# Exploring an antibody interface with a DUF4314 protein

The target is a DUF4314 domain-containing protein from Actinomycetota, possibly just one domain of it: MDAQGARLLAARIRAGVSIGMRIELVGDAGEDTGLCAGDRGVVDQIDDRGHVVVNWDRGFVHEIDPERTPFRPLAA

The site centres on strand residues G59 to E63, including hydrophobic F60 and V61. Around them lie D44, Q45, V53 and N55, the loop residue R58, and the stretch from D32 to C36.

The starting binder is an antibody Fv: VH: QVQLVQSGAEVKKPGASVKVSCKAFGYTFTNYAIHWVRQAPGQGLEWVGWILPSSGLTRYAQKFQGRVTMTRDTSISTAYMELSRLRSDDTAVYYCARAWSFTGLQQLDYWGQGTMVTVSS VL: DIQMTQSPSSVSASVGDRVTIACQASQSIRNWLNWYQQRPGKAPQLLIYKAKKLQSGVPSRFSGSGSGTDFTLTINSLQPEDFATYYCQQAWEAPLTFGGGTKLEIK

This is the structural model for those sequences.
């Protein structure tokens, strides 16, 4: 994906995902992440690739690709 | 080549503070969490906490909460750990280590050489 | 917190021997278990991650097995450079916790 495509994707993700939003994974986030459906966390930032960087309740920060990994917002 | 280079040994009295630095080379500093792990003489490894250099977000082991502060300066690719109100059982080698991934869930694949902190009257 | 219990605390073996080191977690950590080697006076070095995967540059005589709570590091055909202390570490949740270590001494 070129730099313009990444900026447009990131802008779209930022429109739907806020820093400080509490979320829960609906699906697993890939074998290499250790993140599973049901994991909860707070959005820390959205990076330049449009990935959502989350401070997970299990004690780690890890990004998810919102186009591959479903999640749902939780009430504040 | 990935390398973490730490500041030199420190000798401190009880009640003082120490600040250890960890300079990163050979990779994009803001893309990987930095963990701090200590090892008292003749003892095992104890996790102190991590910092995410991109945002400055930290998490500390409860044992150190209130006494440890982790910071970073992204312009010089350097992480810092400051431990206050030192006591003799804080005597240890302090290591910085890089997490494998962008975040800190995984393994610690590169370690600094360690910084000996000695706390004695 | 997840407690990691490592056994034995020390082992004495000869070059060419097969050595097995055990690590037990106080709760399931799935396969989120790492092994480190620490030579005297040196920083730890990553040996195995995700229970079974060899880090780049690690000799194939090292292997890891297990899942859930029970894990094993095996060194086949022990070499002189393998005497060191070995640590397991869970990466499932913070605080990251390590086993107490196993000191491997060459006879």
């Amino acid at each position: 994906m070129d730099a313009q495509g990444a900026r447009l994707l990131a802008a779209r993700i930022r429109a739907g995902v806020s820093i400080g939003m509490r979320i829960e994974l609906v699906g697993d986030a890939g074998e290499d992440t250790g993140l599973c459906a049901g994991d909860r966390g707070v959005v820390d930032q959205i990076d330049d690739r449009g990935h959502v960087v989350v401070n997970w309740d299990r004690g780690f920060v890890h990004e998810i690709d919102p186009e591959r990994t479903p999640f749902r917002p939780l009430a504040a | 080549q990935v390398q973490l280079v730490q500041s030199g040994a420190e000798v401190k009295k009880p009640g003082a503070s120490v600040k250890v630095s960890c300079k990163a080379f050979g990779y994009t500093f803001t893309n990987y969490a930095i963990h701090w792990v200590r090892q008292a003489p003749g003892q095992g490894l104890e996790w102190v906490g991590w910092i995410l250099p991109s945002s400055g977000l930290t998490r500390y082991a409860q044992k150190f909460q209130g006494r440890v502060t982790m910071t970073r300066d992204t312009s010089i690719s350097t992480a810092y750990m400051e431990l206050s109100r030192l006591r003799s059982d804080d005597t240890a080698v302090y290591y910085c280590a890089r997490a494998w991934s962008f975040t800190g869930l995984q393994q610690l694949d590169y370690w600094g050489q360690g910084t000996m902190v000695t706390v004695s009257s | 917190d997840i407690q990691m219990t490592q056994s034995p605390s020390s082992v004495s073996a000869s070059v060419g021997d097969r050595v097995t080191i055990a690590c037990q977690a106080s709760q399931s950590i799935r396969n989120w278990l790492n092994w480190y080697q620490q030579r005297p006076g040196k920083a730890p070095q990553l040996l195995i991650y995700k229970a079974k995967k060899l880090q780049s540059g690690v000799p194939s005589r090292f292997s890891g097995s297990g899942s859930g709570t029970d894990f094993t590091l095996t060194i086949n055909s022990l070499q002189p450079e393998d005497f060191a202390t070995y640590y397991c570490q869970q990466a499932w949740e913070a605080p990251l916790t390590f086993g107490g270590g196993t000191k491997l001494e060459i006879k």

H: and L: mark its heavy and light chains, and unprefixed residues belong to the target. Numbering is sequential along each chain. All structures and outcomes here are computed, not measured. Each mutant is compared with the parent, the best design so far.

## H:N31S/H:T103K/L:L96F

Is this mutant likely to hurt the interaction? No, it is predicted to help, and it becomes the parent.

In CDR-H3, H:T103 only grazes H62 and E63. Lysine forms a salt bridge with E63, and its backbone hydrogen-bonds to H62. L:F96 in CDR-L3 shifts contact from F60 to G59, while H:31 in CDR-H1 makes no steady contact either way. The charge pair is a plausible contributor, though it is not tested alone.

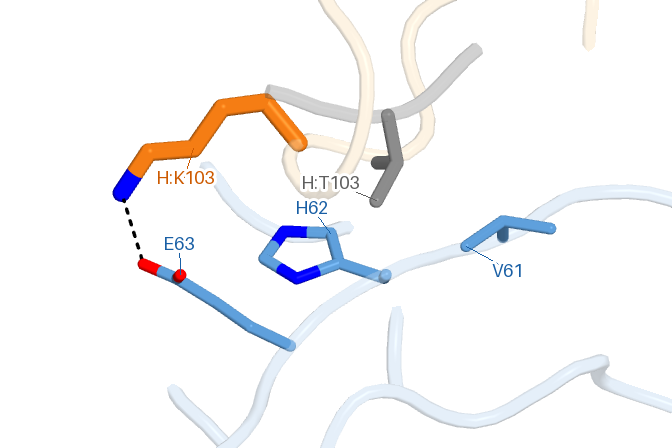
H:T103K near V61, H62 and E63, with the old side chain gray, the new one orange and target residues blue. Dashes in these pictures mark polar contacts in a single prediction; the discussion ignores those that don't recur across predictions.

## H:W50I/L:W32Y/L:A94N

Are these replacements favourable or unfavourable? Strongly unfavourable, by prediction.

In the parent, H:W50 in CDR-H2 covers F60 and V61 and hydrogen-bonds to the G59 backbone. L:W32 in CDR-L1 lies along D32 to G34, and L:A94 in CDR-L3 meets R58 and G59. Isoleucine lacks tryptophan's broad ring and hydrogen-bond donor, but the mutant cannot be placed reliably, so the cause is uncertain.

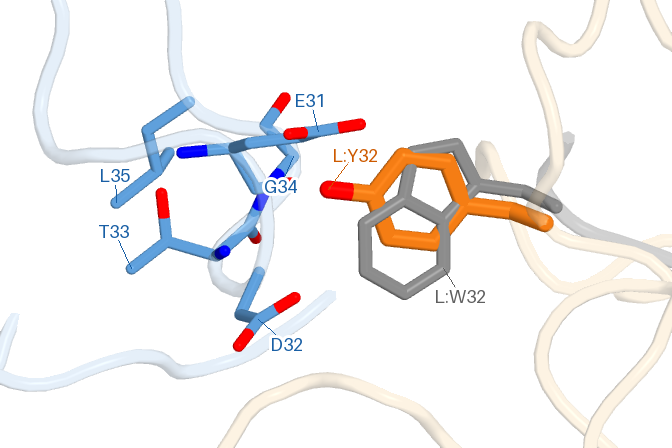
L:W32Y, laid onto the parent's pose, beside E31 to L35.

## H:L52R/L:E93M/L:A94N

True or false: this mutant costs binding? True, the predicted loss is large.

H:R52 in CDR-H2 keeps leucine's V61 contact and adds a D44 salt bridge and a Q45 hydrogen bond. L:M93 still rests against R58. However, L:N94 loses alanine's G59 contact, H:F102 leaves V61, and L:W32 leaves D32. The new polar bonds apparently cannot offset poorer packing.

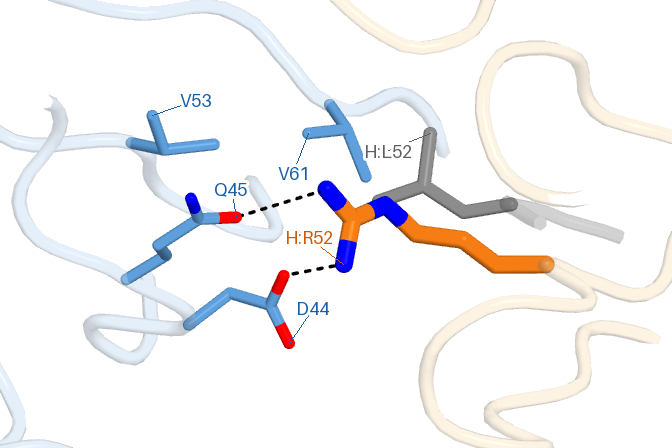
H:L52R with D44, Q45, V53 and V61.

## H:F102P/H:K103T/L:F96L

How do these replacements alter recognition? Predicted recognition worsens.

H:F102 in CDR-H3 contacts Q45, V53, V61 and E63 and makes backbone hydrogen bonds. Proline, with no aromatic ring or backbone NH, holds none of these. H:T103 bonds to V61 but gives up the E63 salt bridge, and L:L96 loses touch with G59.

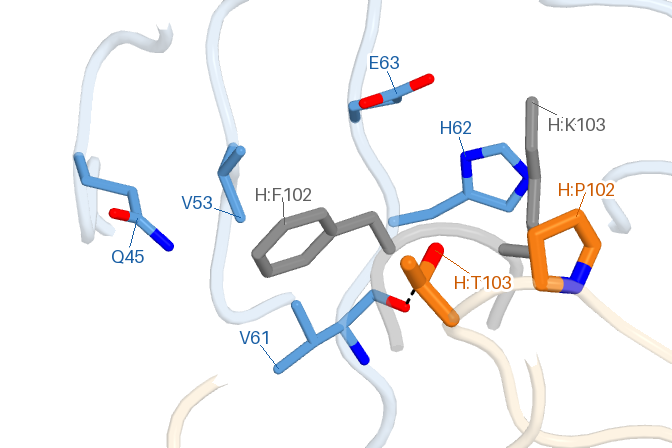
H:F102P/H:K103T with Q45, V53 and V61 to E63.

## H:S54A/H:G104R/L:R30G

Would this combination harm the interaction? Yes, it is expected to.

Alanine removes the hydroxyl that links H:S54 in CDR-H2 to Q45. H:R104 in CDR-H3 reaches T33, F60 and H62, but loses glycine's backbone bond to V61 and approaches the like-charged R58. L:R30 in CDR-L1 has only a faint C36 contact to lose, so the heavy-chain changes seem likelier causes.

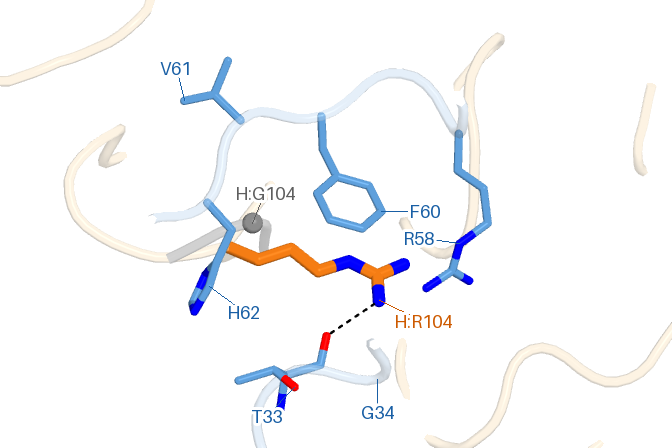
H:G104R with T33, R58 and F60 to H62.

## H:L57Y/L:E93D/L:F96L

Is this set favourable for binding? It is computed to be very unfavourable.

The parent's H:L57 in CDR-H2 sits against N55, L:E93 against R58 and L:F96 against G59. Tyrosine adds bulk while the other replacements remove it, but without a dependable model of the complex, none can be singled out.

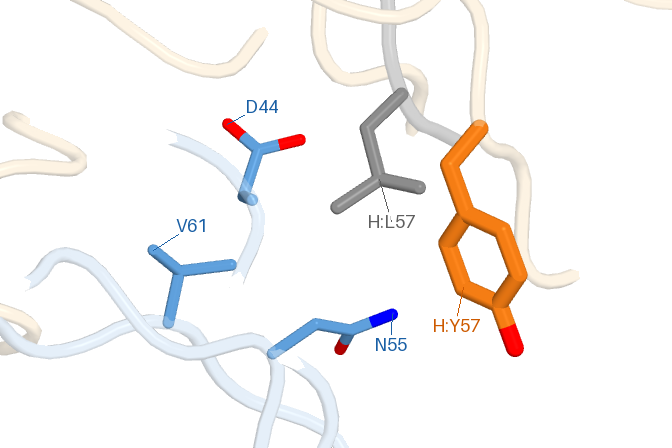
H:L57Y with D44, N55 and V61.

## H:L57S/H:Q106Y/L:A94Y

True or false: these replacements weaken binding? True, predicted binding falls sharply.

No reliable arrangement emerges. Serine shortens the side chain facing N55, and tyrosine replaces H:Q106, which brushes F60 from CDR-H3. L:A94 bonds backbone to backbone with R58, so a large ring there may crowd a close approach.

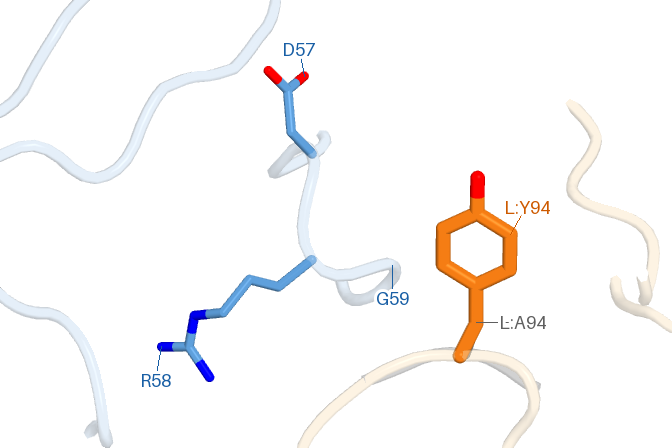
L:A94Y with D57, R58 and G59.

## H:L57D/H:K103R/L:W32N

What happens to recognition in this mutant? It is predicted to become much worse.

The binder's placement is unresolved, leaving only hypotheses. Aspartate at H:57 could repel nearby D44, and asparagine at L:32 removes the ring covering D32 to G34. H:R103 keeps the positive charge that pairs with E63, though in a different shape.

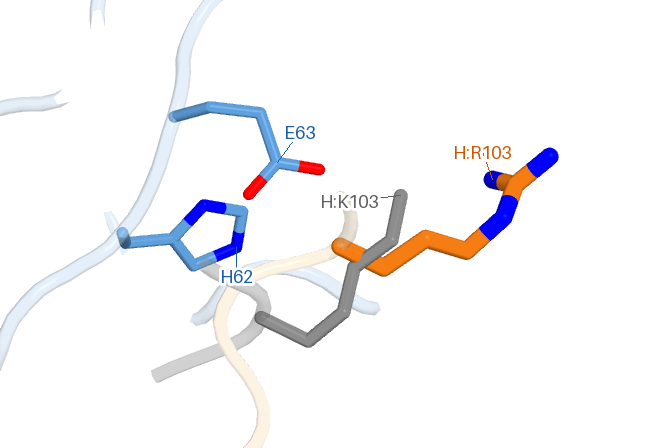
H:K103R with H62 and E63.

## H:S54R/H:S55A/L:W32Y

Are these changes likely to hurt? Yes, modelled binding weakens.

The CDR-H2 serines hydrogen-bond to Q45 and D44, whereas neither replacement holds a steady contact. L:Y32 keeps G34 but lets go of D32 and T33, and H:F102 loses its hold on V53 and V61. The loss may therefore be spread across the interface.

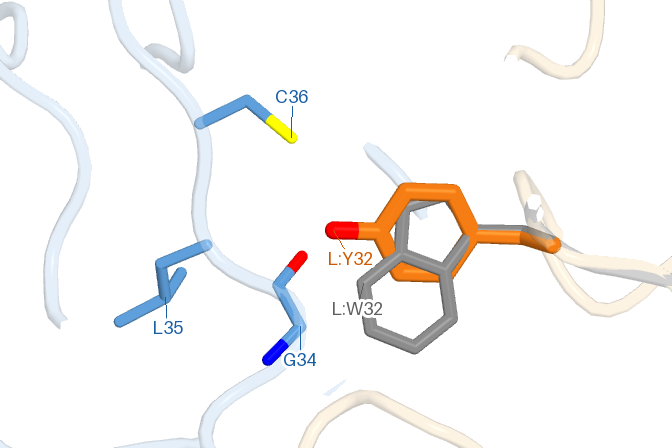
L:W32Y near G34, L35 and C36, with the parent laid onto the mutant's pose.

## L:R30W/L:W32H

Is this CDR-L1 pair favourable or unfavourable? Unfavourable, according to the prediction.

L:W30 finds no lasting contact in place of arginine's glancing one with C36. L:H32, like tyrosine before it, retains only G34. Smaller rings seem unable to span the stretch that tryptophan covers.

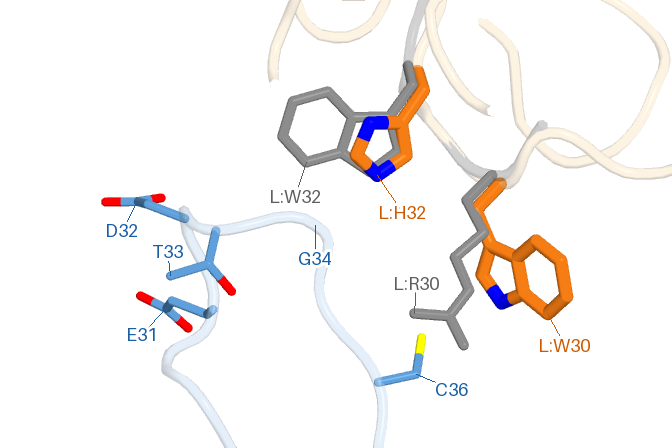
L:R30W/L:W32H with E31 to G34 and C36.

## H:S55Q/H:F102D

True or false: this pair gives up some binding? True, a loss is predicted.

H:Q55 keeps the D44 hydrogen bond and adds one to Q45, but H:D102 loses all of phenylalanine's steady contacts. A carboxylate is probably a poor match for hydrophobic V53 and V61 and acidic E63.

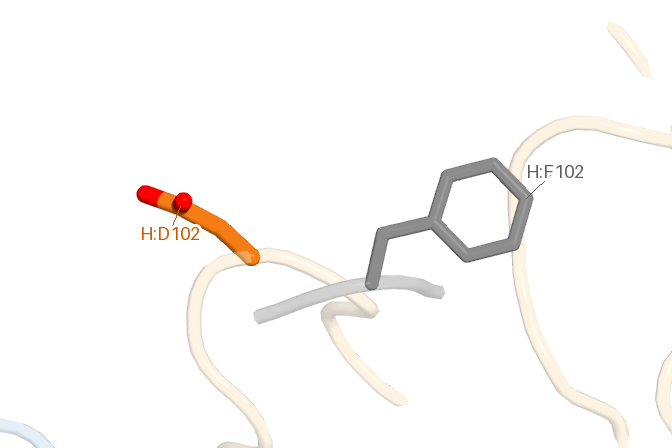
H:F102D, with the parent laid onto the mutant's pose and no target residue close enough to draw.

## H:L57A/H:Q106R

How does this pair change recognition? Predicted recognition improves, making this the new parent.

Where glutamine only skims F60, H:R106 lies against it and hydrogen-bonds to the T33 backbone. Arginine's long chain and donor-rich tip suit both jobs. That may outweigh its proximity to R58 and the thinner N55 contact left by H:A57.

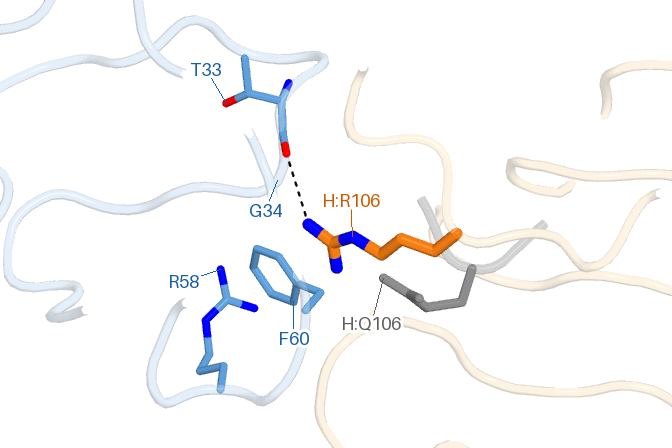
H:Q106R with T33, G34, R58 and F60.

## H:A33I/H:A57L/L:E93D

Is this trio likely to damage the interaction? No, it is predicted to help, and it is carried forward.

H:I33 in CDR-H1 reaches V61, which alanine does not. Restored H:L57 settles against D44 and N55, and L:D93 adds a salt bridge to the existing R58 contact. Any of these could contribute. L:E93D also appears in a much poorer mutant, so a combination's result is no verdict on each member.

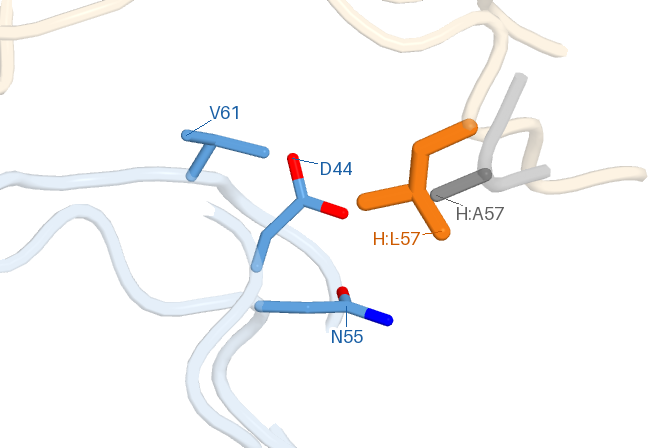
H:A57L with D44, N55 and V61.

## H:F102L/L:D93E

Favourable or unfavourable? Neither: predicted binding is about the same, and the parent stays.

H:L102 keeps the V53 contact and the backbone bond to E63, while its packing moves from E63 to V61. L:E93 still touches R58 but loses the salt bridge. Leucine appears an adequate substitute, although opposing effects could be cancelling.

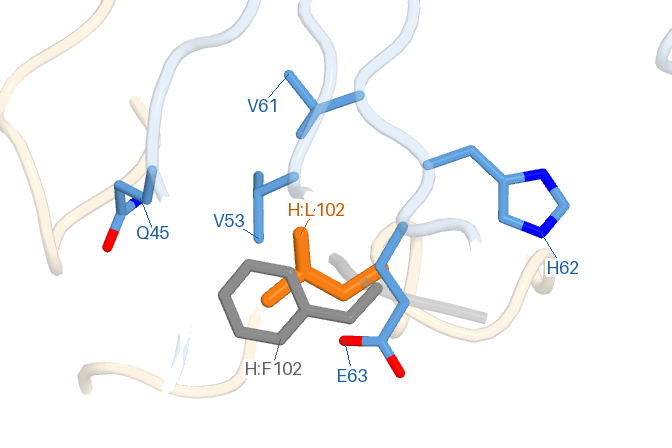
H:F102L with Q45, V53 and V61 to E63.

## H:W50N/H:R106Y/L:W92I

True or false: this mutant sacrifices binding? True, and the computed loss is large.

The parent's H:W50 covers G59 to V61, H:R106 links T33 and F60, and L:W92 in CDR-L3 spans G34, C36 and R58. Removing both tryptophans plausibly strips away much packing, but there is no trustworthy complex to confirm it.

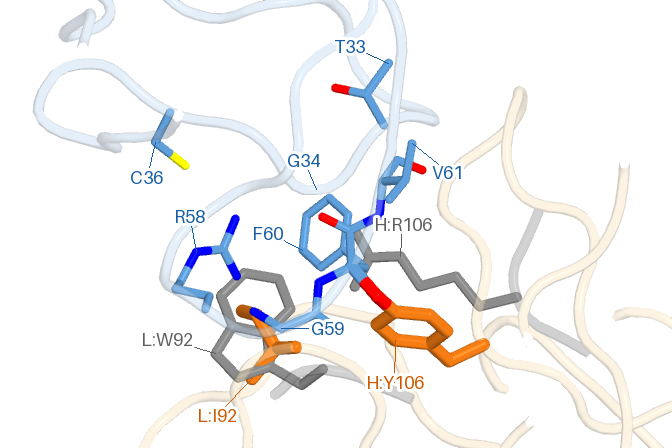
H:R106Y/L:W92I with T33, G34, C36 and R58 to V61.

## The resulting design

The best design comes from the H:A33I/H:A57L/L:E93D mutant and is predicted to bind far better than the start. Overall it carries H:N31S/H:A33I/H:T103K/H:Q106R/L:E93D/L:L96F.

Its sequence: VH: QVQLVQSGAEVKKPGASVKVSCKAFGYTFTSYIIHWVRQAPGQGLEWVGWILPSSGLTRYAQKFQGRVTMTRDTSISTAYMELSRLRSDDTAVYYCARAWSFKGLRQLDYWGQGTMVTVSS VL: DIQMTQSPSSVSASVGDRVTIACQASQSIRNWLNWYQQRPGKAPQLLIYKAKKLQSGVPSRFSGSGSGTDFTLTINSLQPEDFATYYCQQAWDAPFTFGGGTKLEIK

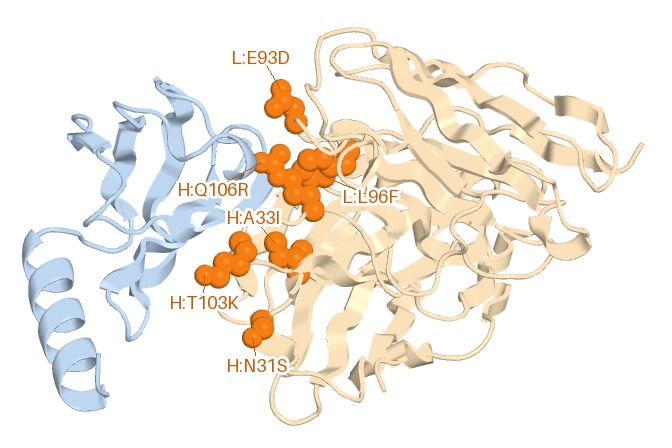
The final complex, with the target pale blue, the binder pale orange and side chains that differ from the start as orange spheres.

## What this target wants

The predictions favour hydrophobic cover over G59 to V61, supplied by H:I33, H:W50, H:L52 and L:F96, with phenylalanine or leucine at H:102 against V53.

Around that core, they favour matched polar partners: H:K103 for E63, L:D93 for R58, H:R106 for the T33 backbone, and serines at H:54 and H:55 for Q45 and D44. Tryptophans at L:32 and L:92 cover the region around G34, while H:L57 rests against N55.

Mutants fare worse in the predictions when they shrink the interface tryptophans, enlarge L:A94 or H:G104, or put proline or aspartate at H:102. Because the replacements come in groups, each of these preferences remains an inference.